Biochemist: The target is a 2Fe-2S ferredoxin from Alphaproteobacteria: MLRKIKVTFIINDEEERTVEAPIGLSILEIAHSNDLDLEGACEGSLACATCHVMLEEEFYNKLKKPTEAEEDMLDLAFGLTDTSRLGCQIILTEELDGIKVRLPSATRNIKL

The starting nanobody, numbered sequentially, is: EVQLVESGGGLVQAGGSLRLSCVASGIPSLSNYLAWYRQPPGNERDWVATIHGENTYYADSVKGRFTVSRDNAKNTLYLQMNSLEPEDTATYYCWDVGREIWGQGTLVTVSS

Computed backbone of the complex, before any changes:
Amino acid sequence: MLRKIKVTFIINDEEERTVEAPIGLSILEIAHSNDLDLEGACEGSLACATCHVMLEEEFYNKLKKPTEAEEDMLDLAFGLTDTSRLGCQIILTEELDGIKVRLPSATRNIKL
Amino acid sequence: EVQLVESGGGLVQAGGSLRLSCVASGIPSLSNYLAWYRQPPGNERDWVATIHGENTYYADSVKGRFTVSRDNAKNTLYLQMNSLEPEDTATYYCWDVGREIWGQGTLVTVSS
Repeated sequence: MLRKIKVTFIINDEEERTVEAPIGLSILEIAHSNDLDLEGACEGSLACATCHVMLEEEFYNKLKKPTEAEEDMLDLAFGLTDTSRLGCQIILTEELDGIKVRLPSATRNIKL
Repeated sequence: EVQLVESGGGLVQAGGSLRLSCVASGIPSLSNYLAWYRQPPGNERDWVATIHGENTYYADSVKGRFTVSRDNAKNTLYLQMNSLEPEDTATYYCWDVGREIWGQGTLVTVSS
């Protein structure tokens, strides 16, 4: 049995869904395993920006800084905010318990 | 048949080092998203380390002592474990998260 934390997804700014998620997995993996509609066309390979998510500032500041590769790919995402990250790059740790992850209301699959 | 096979476990004295290997067969390569977990005797399976693309992540209990790495040419995931302590005694599992495949585990016993 894996250690788990609570992750809340905010969908279309209307619905919140809280799930228990194993630490060590990415937000993208957790969204897919819970049938949430977060695209991930490149399956986390940093070849697309379809797993774009937005975070609360508190949790955004707890994350490891994005790599240059993540930053470059994120620049292609629609609707960027100051707390935007790619969901495949957010690895869950115990300190992220209670994290809220906002899914953007519109996404574009920009494959390079 | 797709399999992950861990090796390199064994008995080691406290303060010693071991290098674990996880080899994939039945697929052309490991995915971009790999992790090590461990299950101490009588306890839950805990996260140890993750390698996702260029990024590595570690549980606090192993940070600075363990290093996760990969060799794509050999289709192999590694865990270098230094400064081992009796509390590191566990069965260590590799997980190809992207393909959702676990290995069979390799036992590490650290004696005082």

Structural biologist: Every structure and change in binding here is predicted rather than measured.

Biochemist: Would you call V97R a stronger or weaker binder in the prediction?

Structural biologist: Much stronger, so it becomes the parent. In CDR3, Val97 lies against the target's Leu25 and Glu29. Arginine keeps the Glu29 contact and adds a salt bridge, which probably helps. The pose also shifts: the binder's Tyr33 gains a hydrogen bond to Glu29, while its Tyr37 and Asp46 lose contacts.

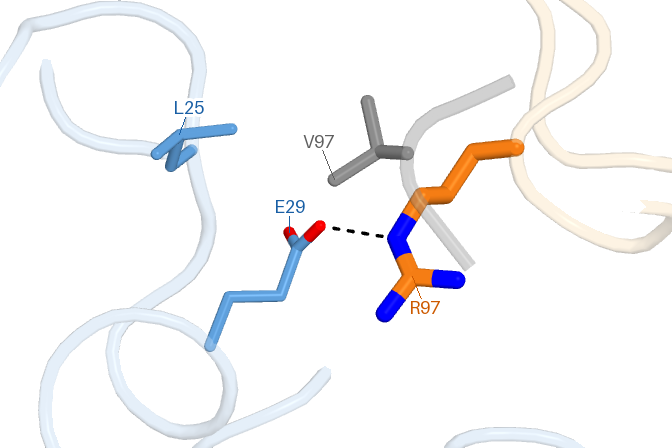
V97R beside the target's Leu25 and Glu29, with the old side chain gray, the new one orange and target residues blue. Only one of the repeated predictions is pictured each time, with dashes for its possible hydrogen bonds; the text counts only contacts that most of the models share.

Biochemist: Which way does predicted binding move with T50D?

Structural biologist: Sharply downward. Thr50 in CDR2 only grazes the target's Gly24, and with aspartate the model cannot place the binder reliably. A negative charge may be hard to accommodate so near the target's backbone.

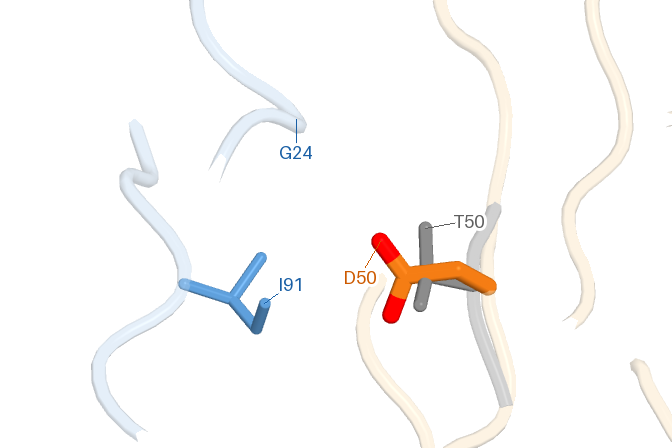
T50D laid onto the parent's pose, near the target's Gly24 and Ile91.

Biochemist: Is Y33L expected to make the binder less sticky?

Structural biologist: Yes, much less. Tyr33 in CDR1 hydrogen-bonds to the target's Glu29 and rests against both it and Ile91. Leucine, shorter and without a polar tip, holds no lasting contact.

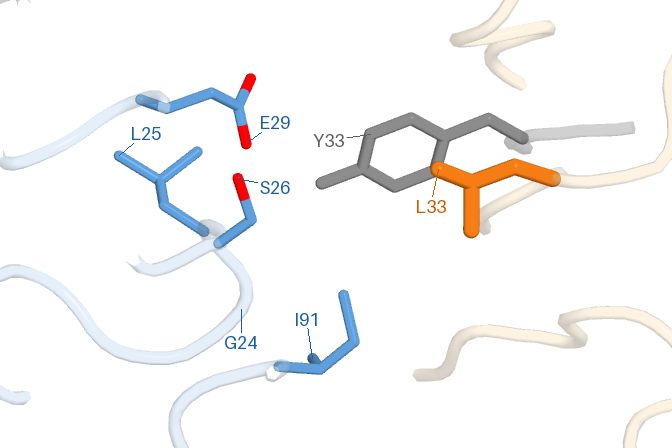
Y33L with the target's Glu29 and Ile91.

Biochemist: Is H52L modelled as a poorer binder than the parent?

Structural biologist: No, a better one, and it is carried forward. His52 in CDR2 sits against the target's Gln89. Leucine does too, but also reaches Ile91, plausibly burying more hydrophobic surface.

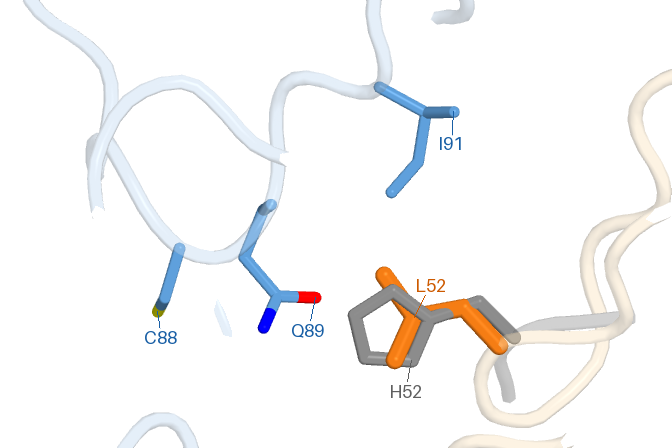
H52L with the target's Gln89 and Ile91.

Biochemist: How would Y33K change predicted engagement with the target?

Structural biologist: It weakens it greatly. Lysine forms a salt bridge with the target's Glu29 but gives up tyrosine's packing against Glu29 and Ile91. Charge pairing alone apparently cannot repay that loss.

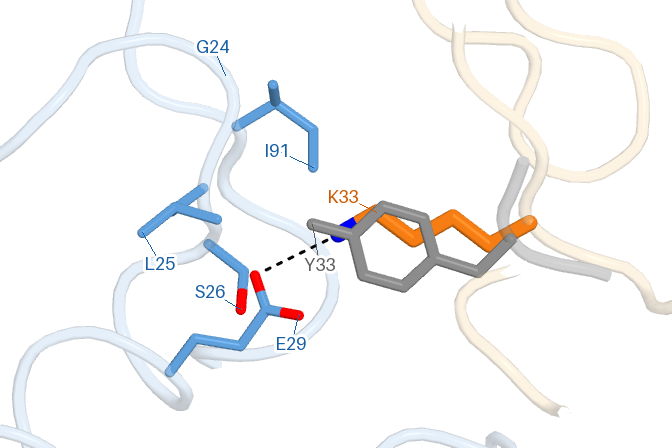
Y33K with the target's Glu29 and Ile91.

Biochemist: With L52V, would the modelled complex be more or less stable?

Structural biologist: Far less stable. Valine is one carbon shorter and only brushes the target's Gln89 and Ile91, where leucine fits snugly. Reach seems to matter as well as hydrophobicity.

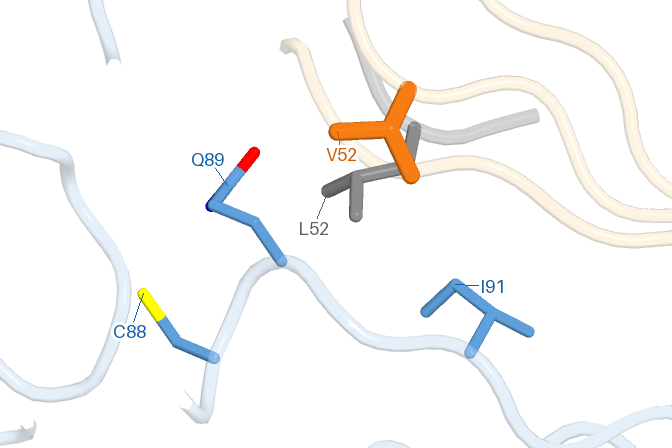
L52V with the target's Gln89 and Ile91.

Biochemist: Does R97L give a stronger or weaker predicted binder?

Structural biologist: Much weaker. Leucine still touches the target's Glu29, but the salt bridge is gone. Both leucine and the original valine fall short of arginine, which suggests that the charge pair matters here.

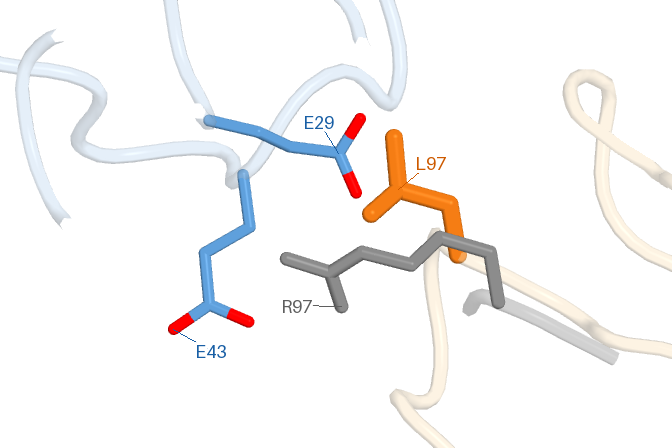
R97L with the target's Glu29 and Glu43.

Biochemist: For Y58N, what is the direction of any computed change in binding?

Structural biologist: There is essentially none, so the parent stays. Tyr58 in CDR2 only skims the target's Thr93 and Glu94, and asparagine does likewise. The ring appears dispensable.

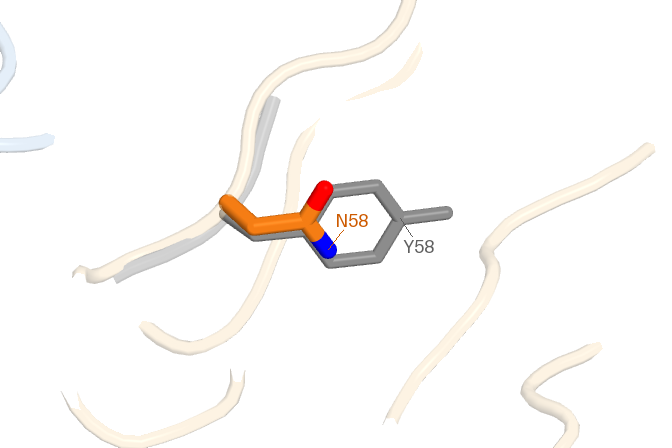
Y58N, with no target residue near enough to draw.

Biochemist: Does N55V reduce the predicted stickiness?

Structural biologist: No, it is about equally sticky, and is not kept. At this CDR2 position, asparagine and valine both lean on the target's Lys64. The binder's Glu44 picks up a hydrogen bond to the backbone of the target's Leu2, without evident benefit.

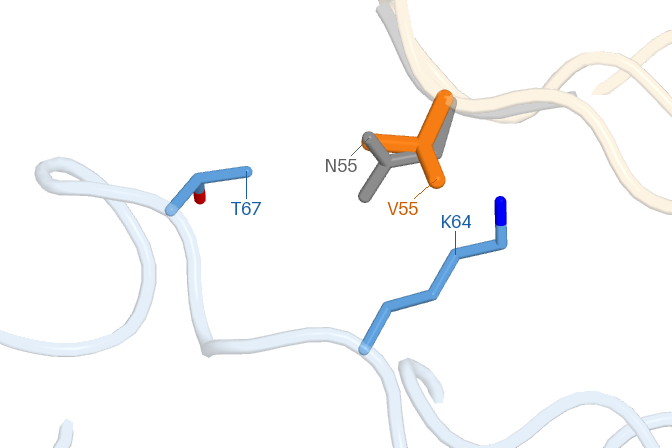
N55V with the target's Lys64 and Thr67.

Biochemist: Is Y33R expected to bind more poorly than the parent?

Structural biologist: No, better, and it becomes the new parent. Arginine turns tyrosine's hydrogen bond with the target's Glu29 into a salt bridge, keeps the packing on Ile91 and hydrogen-bonds to the backbone of Gly24. Its broad, flat guanidinium group probably lets it combine contacts that lysine cannot.

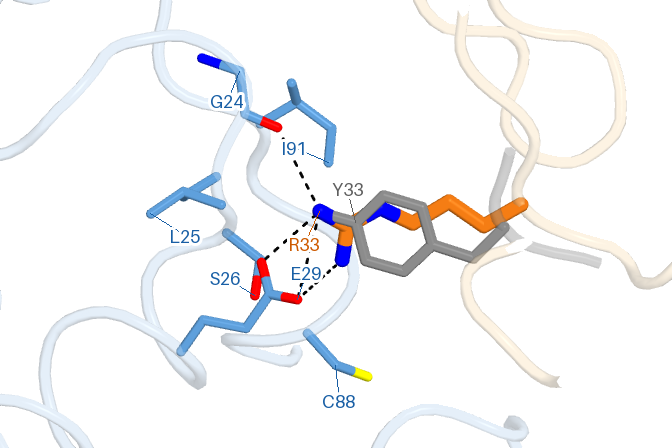
Y33R with the target's Gly24, Glu29 and Ile91.

Biochemist: What does E100D do to engagement in the model?

Structural biologist: It weakens it greatly. Neither side chain at this CDR3 position holds a stable contact with the target, so direct contacts don't explain it. The effect may be indirect: the binder's Arg33 loses the target's Gly24 and Ile91, and Arg97 stops packing against Glu29. New contacts with the target's Glu43 backbone and Leu25 evidently do not compensate.

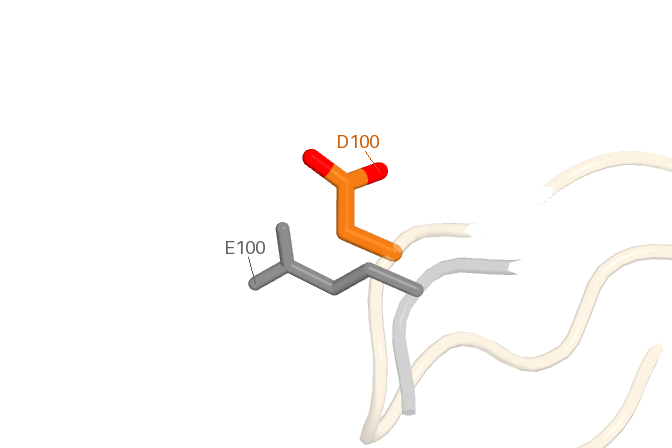
E100D, with no target residue within drawing range.

Biochemist: Would R33L leave the predicted complex more or less stable?

Structural biologist: Much less stable. The salt bridge to the target's Glu29 and the hydrogen bond to Gly24 both vanish, leaving a glancing touch on Ile91. Leucine substitutes for neither tyrosine nor arginine here.

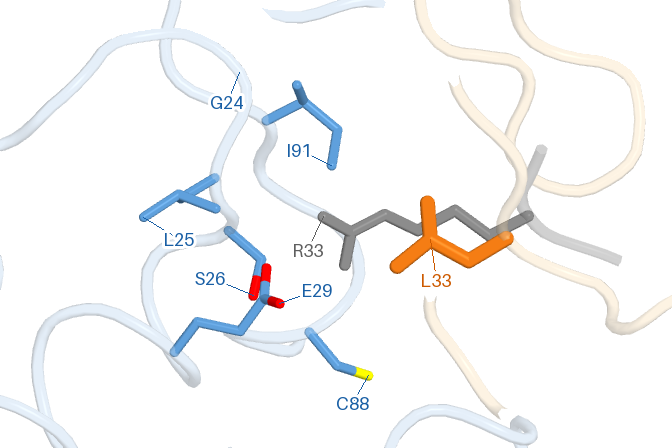
R33L with the target's Gly24, Glu29 and Ile91.

Biochemist: Should we expect stronger or weaker binding from A59V?

Structural biologist: Neither; it is predicted to be comparable, and the parent stands. Ala59 in CDR2 lightly touches the target's Ile23 and Glu94. Valine settles against Ile23, but that added packing seems to count for little.

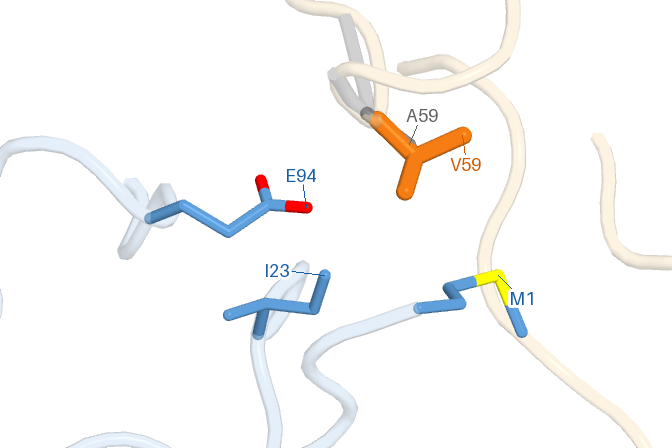
A59V with the target's Ile23 and Glu94.

Biochemist: In which direction does Y57L take predicted binding?

Structural biologist: Steeply downward. Tyr57 in CDR2 spreads across the target's Lys64, Ile91 and Thr93. With leucine, no trustworthy pose emerges, perhaps because it cannot cover the surface that the aromatic ring does.

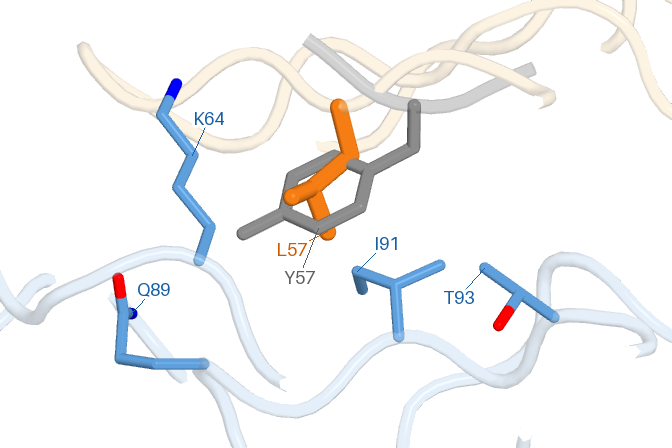
Y57L with the target's Lys64, Ile91 and Thr93.

Biochemist: With N32G, is the modelled binder less sticky?

Structural biologist: No, about as sticky, and the mutation is not adopted. Asn32 in CDR1 makes only a faint contact with the target's Leu46. Glycine drops it at no apparent cost.

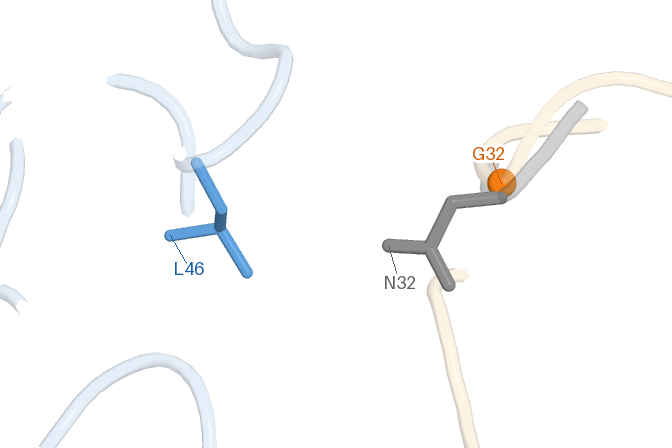
N32G near the target's Leu46.

Biochemist: Is R33N a poorer binder by prediction?

Structural biologist: Yes, poorer. Arginine's contacts with the target's Gly24, Glu29 and Ile91 all go, and nothing stable replaces them. Asparagine can donate hydrogen bonds but is probably too short to deliver them.

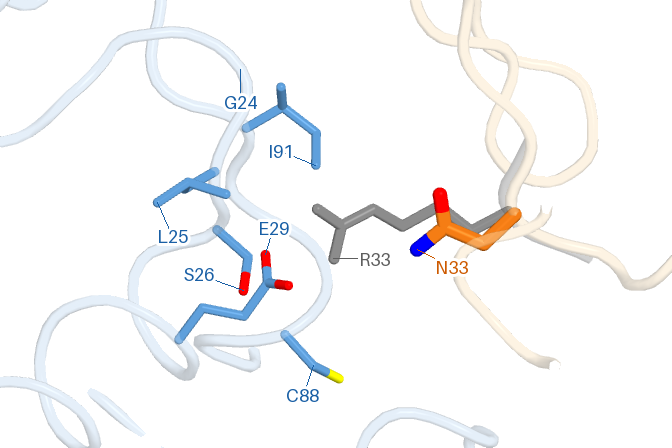
R33N with the target's Gly24, Glu29 and Ile91.

Biochemist: How does Y58V alter the computed engagement?

Structural biologist: It weakens it considerably. The binder loses tyrosine's slight contacts with the target's Thr93 and Glu94, which hardly explains so large a drop. Since asparagine is tolerated, valine's branching might disturb the neighbouring Tyr57, but that is conjecture.

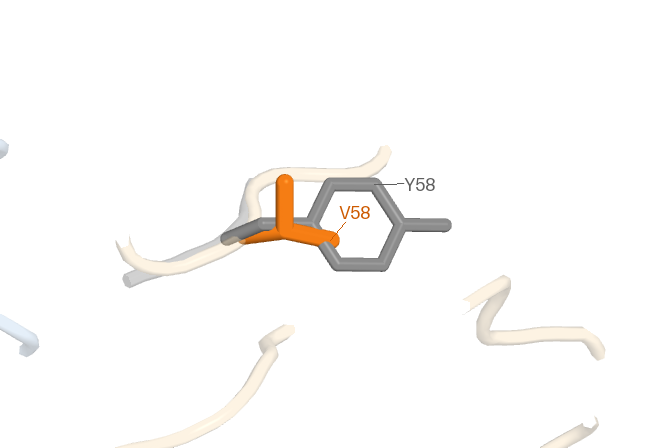
Y58V, with no target residue close enough to show.

Biochemist: If Y57S goes in, is the predicted complex more or less stable?

Structural biologist: Far less stable. Serine offers a hydroxyl but no ring to lay over the target's Lys64, Ile91 and Thr93, and the binder's placement again becomes uncertain. Together with the leucine result, this points to the ring's broad surface.

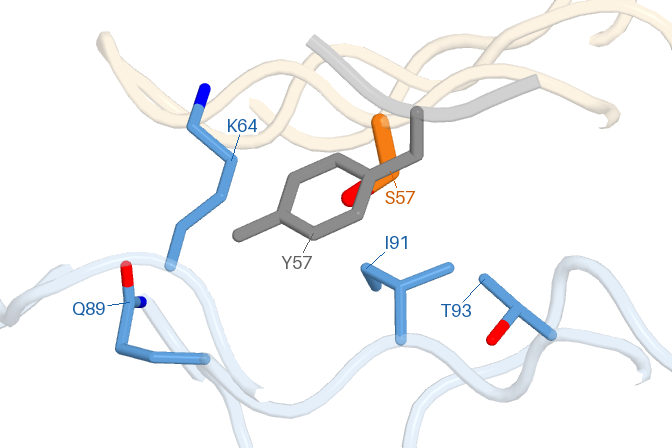
Y57S with the target's Lys64, Ile91 and Thr93.

Biochemist: Which design comes out best overall?

Structural biologist: Y33R+H52L+V97R, which has a confidently modelled interface and is predicted to bind far better than the starting nanobody: EVQLVESGGGLVQAGGSLRLSCVASGIPSLSNRLAWYRQPPGNERDWVATILGENTYYADSVKGRFTVSRDNAKNTLYLQMNSLEPEDTATYYCWDRGREIWGQGTLVTVSS

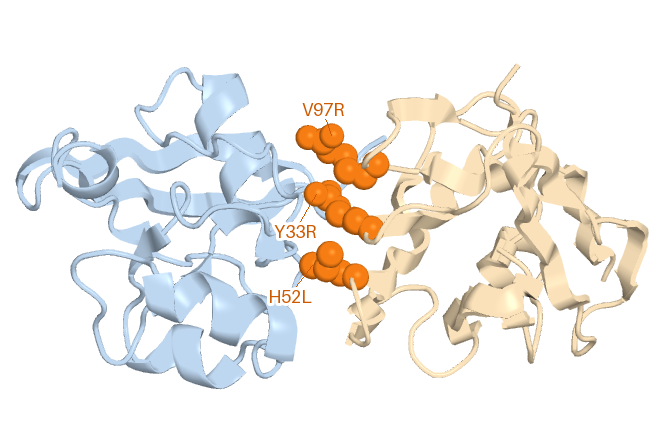
The final complex, with the target pale blue, the binder pale orange and the side chains that differ from the start as orange spheres.

Biochemist: What does this target want from a binder?

Structural biologist: The predictions favor arginines at binder positions 33 and 97, both paired with the target's helical Glu29. Position 33 seems to need a side chain that reaches Ile91 as well, which tyrosine and arginine both do. They also favor leucine at 52, against the target's Gln89 and Ile91, and tyrosine at 57, across Lys64, Ile91 and Thr93. The binder's Trp47, never varied, adds packing on the target's Ile23, Gly24 and Thr93.

They disfavor leucine, lysine or asparagine at 33, an aliphatic side chain at 97, smaller replacements for Leu52 or Tyr57, and aspartate at 50. The mutations tried at 32, 55 and 59 make little difference. Even so, sparse contact does not make a position safe to change: aspartate at 100 and valine at 58 both carry a heavy predicted cost.